Side-chain swaps in a minibinder against a pentapeptide repeat protein

The starting design is an 82-residue minibinder aimed at a pentapeptide repeat-containing protein from Nostocales, possibly a single domain of it. All structures and binding outcomes here are computed predictions, not measurements.

Target: MANPEHLAILRKGVKVWGKLRDENPDIRPDLRLANLSVADLNEANLNEANLNEADLSGANLINANLINANLSGANLINANLFGADLSGANLSGANLINAN

Starting design: DSEGRLKNYFSVTQVSPDEVDVYRPPEVVTPKQAERYFAFVDAVRKAIEENGYELVERFPDSEPEGDKITLSDRLILRRRPQ

Predicted complex (target, then binder):
Amino acid sequence: MANPEHLAILRKGVKVWGKLRDENPDIRPDLRLANLSVADLNEANLNEANLNEADLSGANLINANLINANLSGANLINANLFGADLSGANLSGANLINAN
Amino acid sequence: DSEGRLKNYFSVTQVSPDEVDVYRPPEVVTPKQAERYFAFVDAVRKAIEENGYELVERFPDSEPEGDKITLSDRLILRRRPQ
């Protein structure tokens, strides 16, 4: 289950989220099972985030930093991952149909 | 390596009800990055296979460019019969 504070800040937008990450570099985002369907996450810093079973369907993840993120079981149907950095990400069980 | 990090451009396109194409456009990489390049492609393939598809054809390509390599990859996966 997502940390409700993390999810609330992320839903305020990637700039607010980026400020949190810049000011708290040791935070590991807990976004498990989060509903982020069609969210605008362009260039979001999701480094090492736990997105296990999150709904990211149709999300804009263009140029997002997903280095070492846990995307296991995530729904990424129609997600836009163009330019996203998925180095070390866990994609086990994720649904990537029509992602790009 | 954040300065030489992989771009990780790819697309997963459902071209018919039973067929998915995975495409990785050409990317210039160091030999060390090549391992991560293919590890990522393998992770994508495995995720699609866990969704009921099987790999039926793969078209990897590599072209040396000095001390670096230009890599590309394309995979065709088809839905398993029930």

The binder sits on loops near the target's C-terminus. Its N-terminal loop lies along target residues Leu81 to Ser87, its first strand forms backbone hydrogen bonds with target Asn98 and Ala99, and its first helix covers target Leu86, Leu91 and Leu96. Each step is compared with the working design, the best so far. Swaps are always in the binder, and the residues they touch are the target's.

1. L6M and R36L alter loop residue Leu6, which has no steady contact, and helix residue Arg36, which grazes Ser87. Predicted binding is weaker, and the model finds no reliable placement for the binder. The sparse original contacts do not explain why.

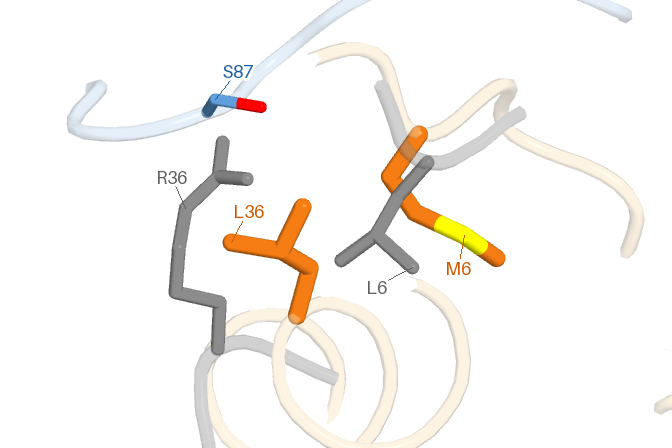
L6M and R36L with target Ser87; close-ups show old side chains in gray, new ones in orange and target residues in blue. In every panel, a dashed line is a polar contact in that particular model; some don't hold up in repeat predictions, and the text doesn't count them.

2. N8E changes a loop residue that brushes Ala84 through Ser87, while V12L enlarges the strand valine that rests on Leu96 and bonds to the Asn98 and Ala99 backbone. The modelled interface deteriorates, leaving the pose uncertain. Glutamate may be repelled by target Asp85, or leucine may fit the strand less well.

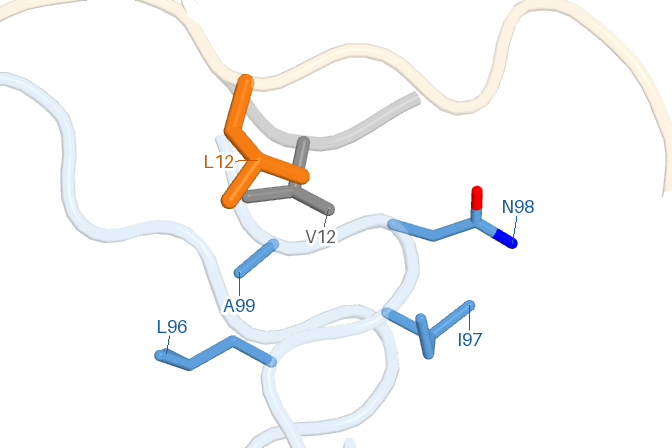
V12L with target Leu96, Ile97, Asn98 and Ala99.

3. R36L returns, beside Ser87, with F40Y at the helix phenylalanine that lies against Leu86. The variant is less likely to bind, by the model, and has no dependable pose. Burying a hydroxyl against leucine could be costly, though R36L may also be responsible.

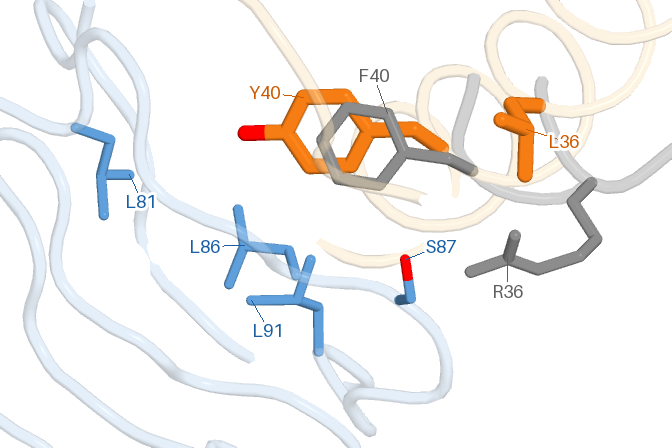
F40Y and R36L with target Leu81, Leu86, Ser87 and Leu91.

4. R5K and K7R exchange basic residues in the loop, where Arg5 forms a salt bridge with Asp85 and Lys7 skims Gly83 and Ala84. The pair is predicted to be neutral and is not kept. Lys5 touches Asp85 without the bridge, Arg7 stays peripheral, and binder Val12 picks up Ile97. The salt bridge may therefore matter little.

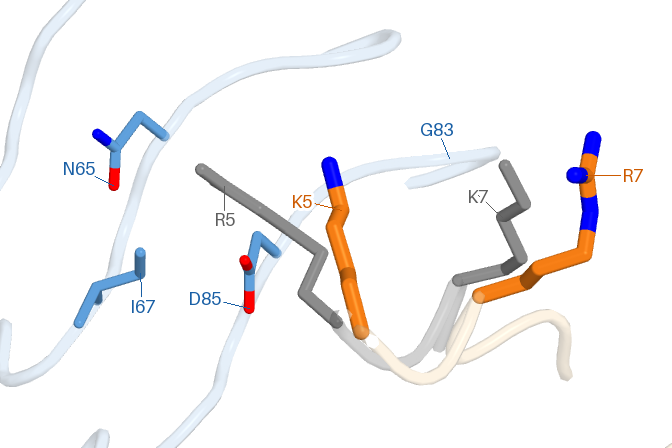
R5K and K7R with target Asn65, Ile67, Gly83 and Asp85.

5. F40M replaces the ring on Leu86, and Y53F removes the hydroxyl from a fourth-strand tyrosine touching Ile97. Predicted binding weakens, with no clear docking position. Flexible methionine may cover Leu86 less well than a rigid ring, but the two swaps cannot be separated.

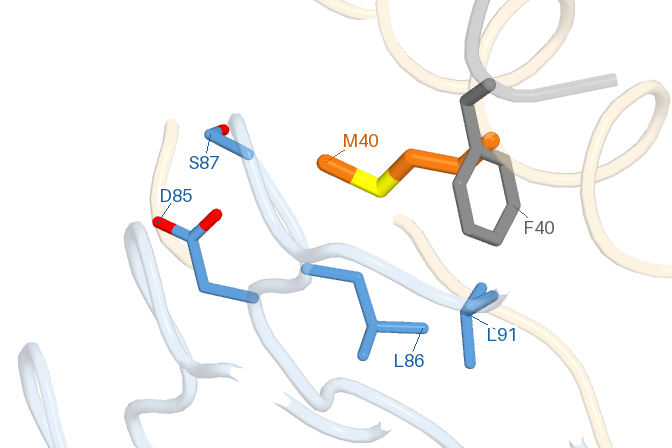
F40M with target Asp85, Leu86, Ser87 and Leu91.

6. L6V shortens the loop leucine that lacks a steady partner, and F40M again replaces the ring on Leu86. The combination is predicted to be deleterious, and the binder's placement is unresolved. Every variant lacking Phe40 has lost ground, which suggests that this ring suits the nonpolar patch.

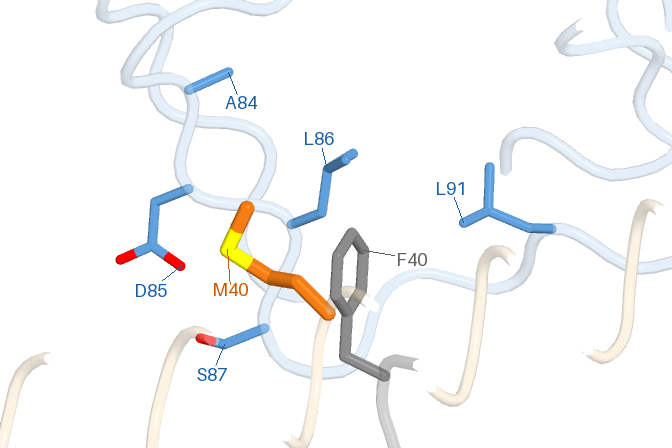
F40M with target Ala84, Asp85, Leu86, Ser87 and Leu91.

7. S11F and V12I add bulk to the first strand, where Ser11 touches Asn100 and Val12 meets Leu96. The modelled interface deteriorates and no convincing pose emerges. Isoleucine normally suits a strand, so crowding at either position is a plausible cause.

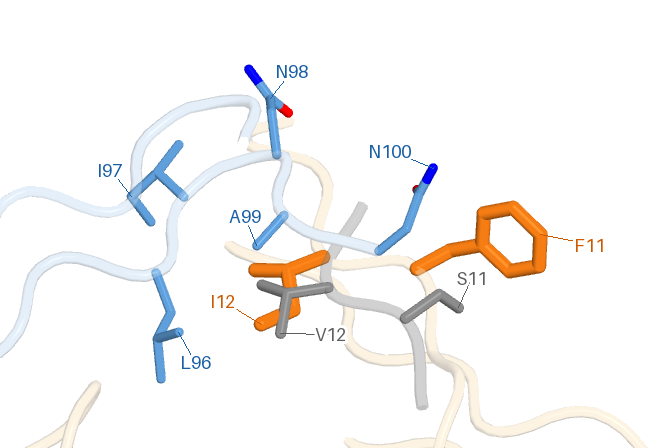
V12I and S11F with target Leu96 through Asn100.

8. E50A removes the helix glutamate that hydrogen-bonds to the Gly93 backbone, and Y53K replaces the tyrosine on Ile97. By the model, binding is less likely and the pose unreliable. Alanine cannot make that side-chain bond, and lysine brings charge to a nonpolar contact; either could hurt.

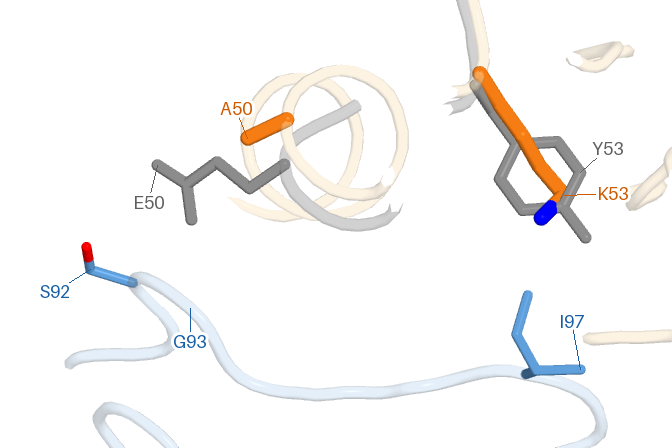
E50A and Y53K, laid onto the earlier design's pose, with target Ser92, Gly93 and Ile97.

9. L6V and N8G trim the loop at Leu6, with no regular contact, and Asn8, loosely beside Ala84 through Ser87. Predicted binding is about the same, so the working design stands. Val6 now bonds to Leu86 and Ser87, Gly8 makes backbone bonds with Gly83 and Ala84, and binder Val12 reaches Ile97. Extra hydrogen bonds need not bring a gain, perhaps because glycine also loosens the loop. L6V being tolerated here points toward F40M in step 6.

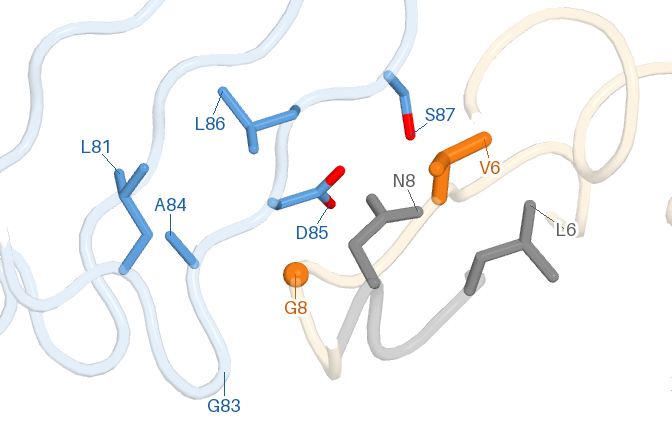
N8G and L6V with target Leu81 and Gly83 through Ser87.

10. A43T and E50K modify the helix, where Ala43 just reaches Leu91 and Glu50 bonds to Gly93. Predicted binding is weaker, without a trustworthy pose. Lysine, like alanine, cannot accept a hydrogen bond through its side chain, a possible link to step 8, although threonine could also crowd Leu91.

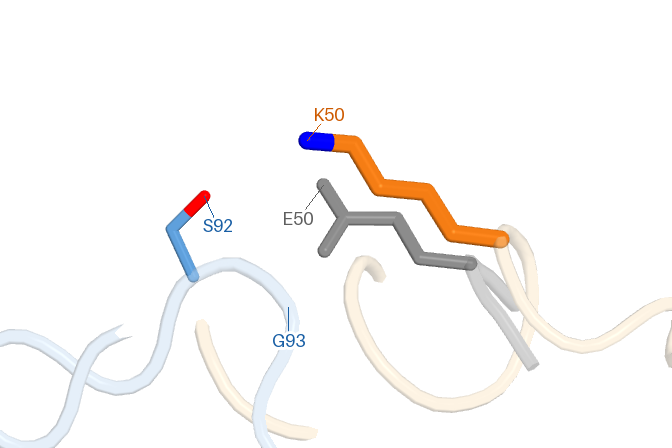
E50K, laid onto the earlier design's pose, with target Ser92 and Gly93.

11. S11K lengthens the strand serine beside Asn100, and Q14M replaces the glutamine that lies on Ile97 and has a backbone hydrogen bond to Asn98. These swaps are predicted to be deleterious, and the model cannot settle the complex. Position 11 may need a small residue, or position 14 a polar one.

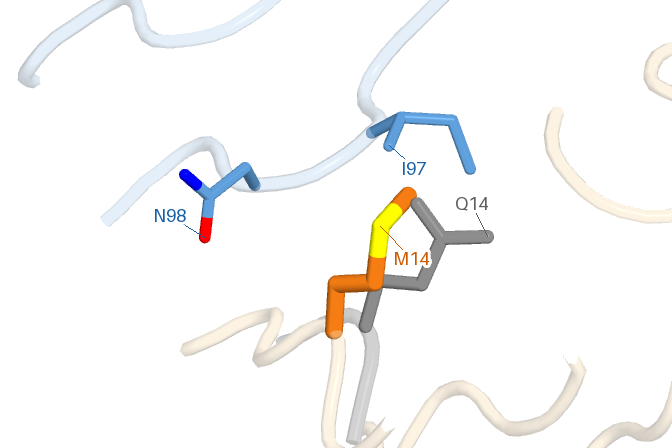
Q14M with target Ile97 and Asn98.

12. F10Y adds a hydroxyl to the loop ring on Leu81 and Leu86, while A43I enlarges the helix alanine near Leu91. The modelled interface deteriorates, with placement again in doubt. The hydroxyl may be unwelcome among leucines, or position 43 may lack room for a branched side chain.

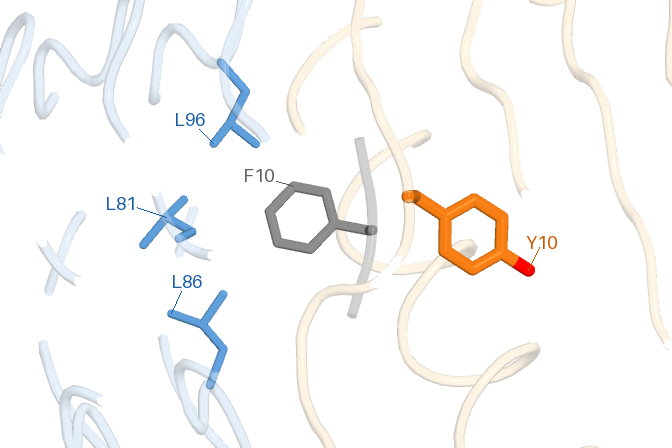
F10Y with target Leu81, Leu86 and Leu96.

13. N8T revisits the asparagine brushing Ala84 through Ser87, and E19R reverses a second-strand charge with no steady contact. The modelled interface improves, and both swaps enter the working design. Thr8 makes backbone bonds with Gly83 and Ala84, adds a side-chain bond to the Ala84 backbone and leans on Leu86, while Arg19 remains unengaged. Binder Arg5 gains Ile67 but loses its salt bridge, Lys7 settles on Gly83, and Tyr53 leaves Ile97. Threonine probably anchors the loop in ways glycine could not, though E19R may contribute.

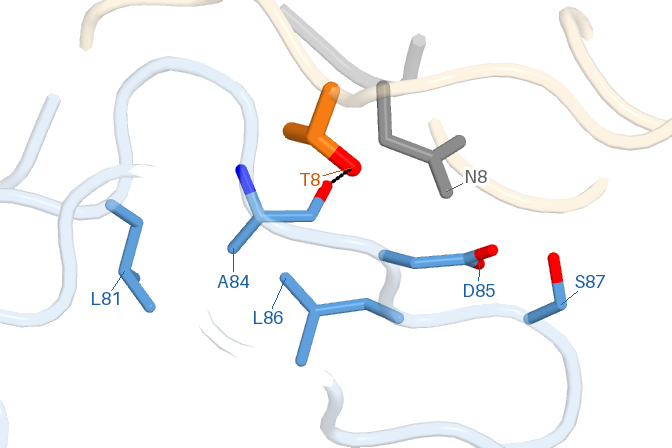
N8T with target Leu81, Ala84, Asp85, Leu86 and Ser87.

14. R24L changes a second-strand residue with no lasting contact, and N51Q extends the helix asparagine bonded to the Ala94 backbone. Predicted binding is stronger, and both are carried forward. Gln51 keeps that bond and also hydrogen-bonds to and packs against Asn95, while binder Arg5 regains its bridge to Asp85. The longer amide's reach is a likely reason, though Leu24, still out of contact, could help indirectly.

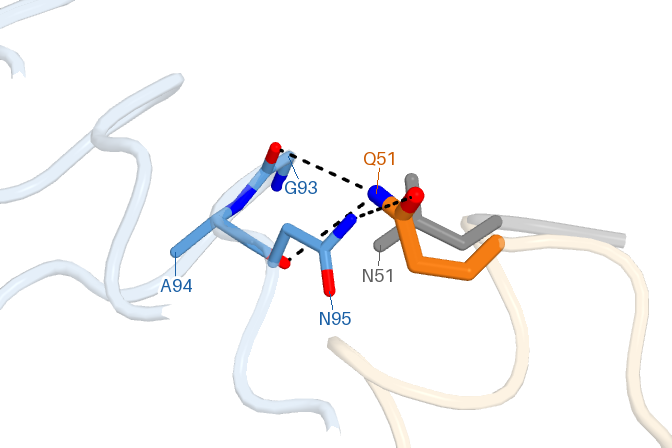
N51Q with target Gly93, Ala94 and Asn95.

15. R5G strips away the loop arginine that touches Asn65 and Ile67 and pairs with Asp85, and E27R alters a third-strand residue without a steady partner. Together they are predicted to be beneficial and join the working design. Gly5 only skims the target, Arg27 makes no steady contact, and binder Leu6 gains a backbone bond to Ser87. Glycine may let the loop settle closer, or the changed surface charge may help; either way, the salt bridge appears dispensable.

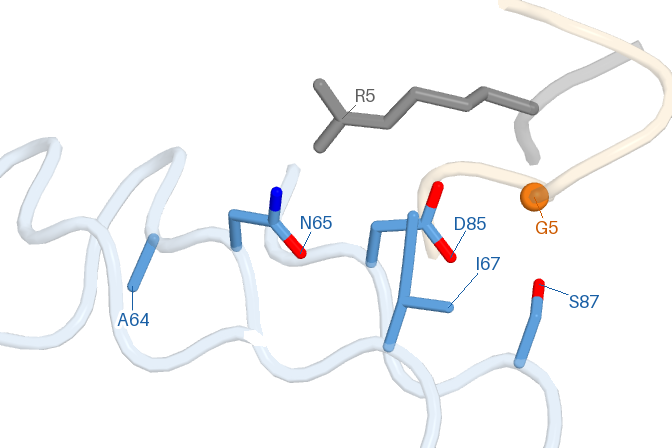
R5G with target Ala64, Asn65, Ile67, Asp85 and Ser87.

16. V20A shrinks a second-strand valine now resting on Ile97, and R36E reverses the helix charge near Ser87. The variant is less likely to bind, by the model. Ala20 hardly reaches Ile97, although binder Tyr53 returns to it; Glu36 still grazes Ser87, and binder Leu6 loses a backbone bond to Asp85. Thinner packing or the added negative charge could be responsible.

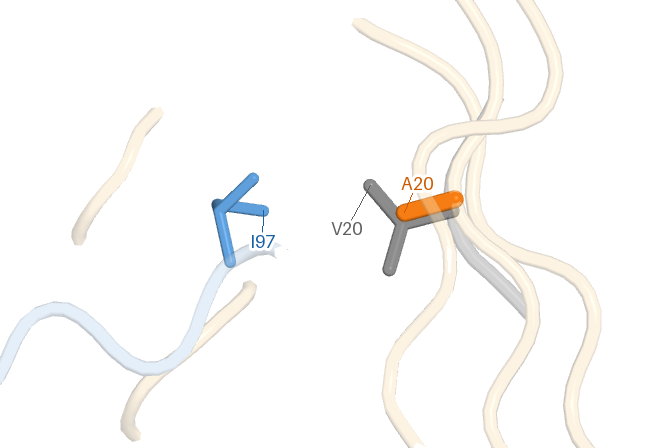
V20A with target Ile97.

17. Q14Y and Q51H put rings in place of the strand glutamine on Ile97 and Asn98 and the helix glutamine bonded to Asn95. Predicted binding is far weaker. Tyr14 retains the old contacts, while His51 bonds to the Gly93 and Ala94 backbone and touches Asn95 without hydrogen-bonding to it. That lost bond may matter, but the contacts do not explain so large a drop.

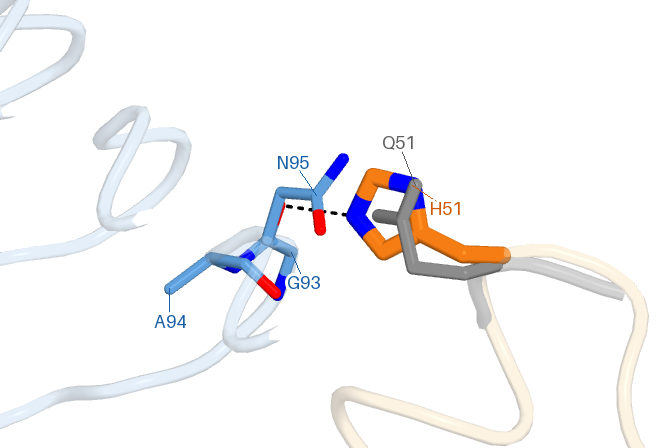
Q51H with target Gly93, Ala94 and Asn95.

The best design comes from step 15 and carries R5G, N8T, E19R, R24L, E27R and N51Q. Its predicted binding is far stronger than the starting design's, and its interface is modelled with confidence.

Final design: DSEGGLKTYFSVTQVSPDRVDVYLPPRVVTPKQAERYFAFVDAVRKAIEEQGYELVERFPDSEPEGDKITLSDRLILRRRPQ

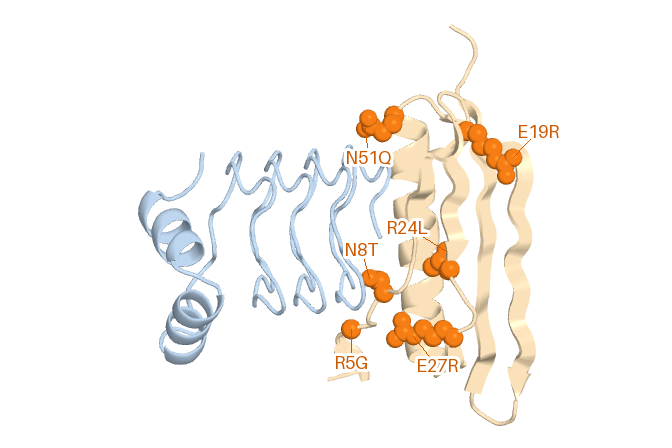
The final complex, with the target pale blue, the binder pale orange and side chains that differ from the start as orange spheres.

The predictions favor a binder that hydrogen-bonds to this target's exposed backbone and covers the nonpolar residues nearby. In the binder's loop, they favor a small hydroxyl-bearing threonine at 8, against target Gly83, Ala84 and Leu86, with Leu6 bonding through its backbone and no need for a salt bridge from position 5. Binder Tyr9 covers target Phe82, while Phe10 and Phe40 supply nonpolar rings for target Leu81 and Leu86. Compact valines at binder positions 12, 20 and 44 meet target Leu96 and Ile97, with Val12 and Gln14 also securing the strand. On the helix, binder Glu50 bonds to target Gly93, and the long amide of Gln51 reaches target Asn95.

Since all swaps came in pairs, the cautions are inferences. The predictions argue against more bulk at binder positions 11, 12 and 43, hydroxyls on rings 10 and 40, methionine at 40, a smaller residue at 20, loss of Glu50 or Arg36, and especially rings at 14 and 51 together.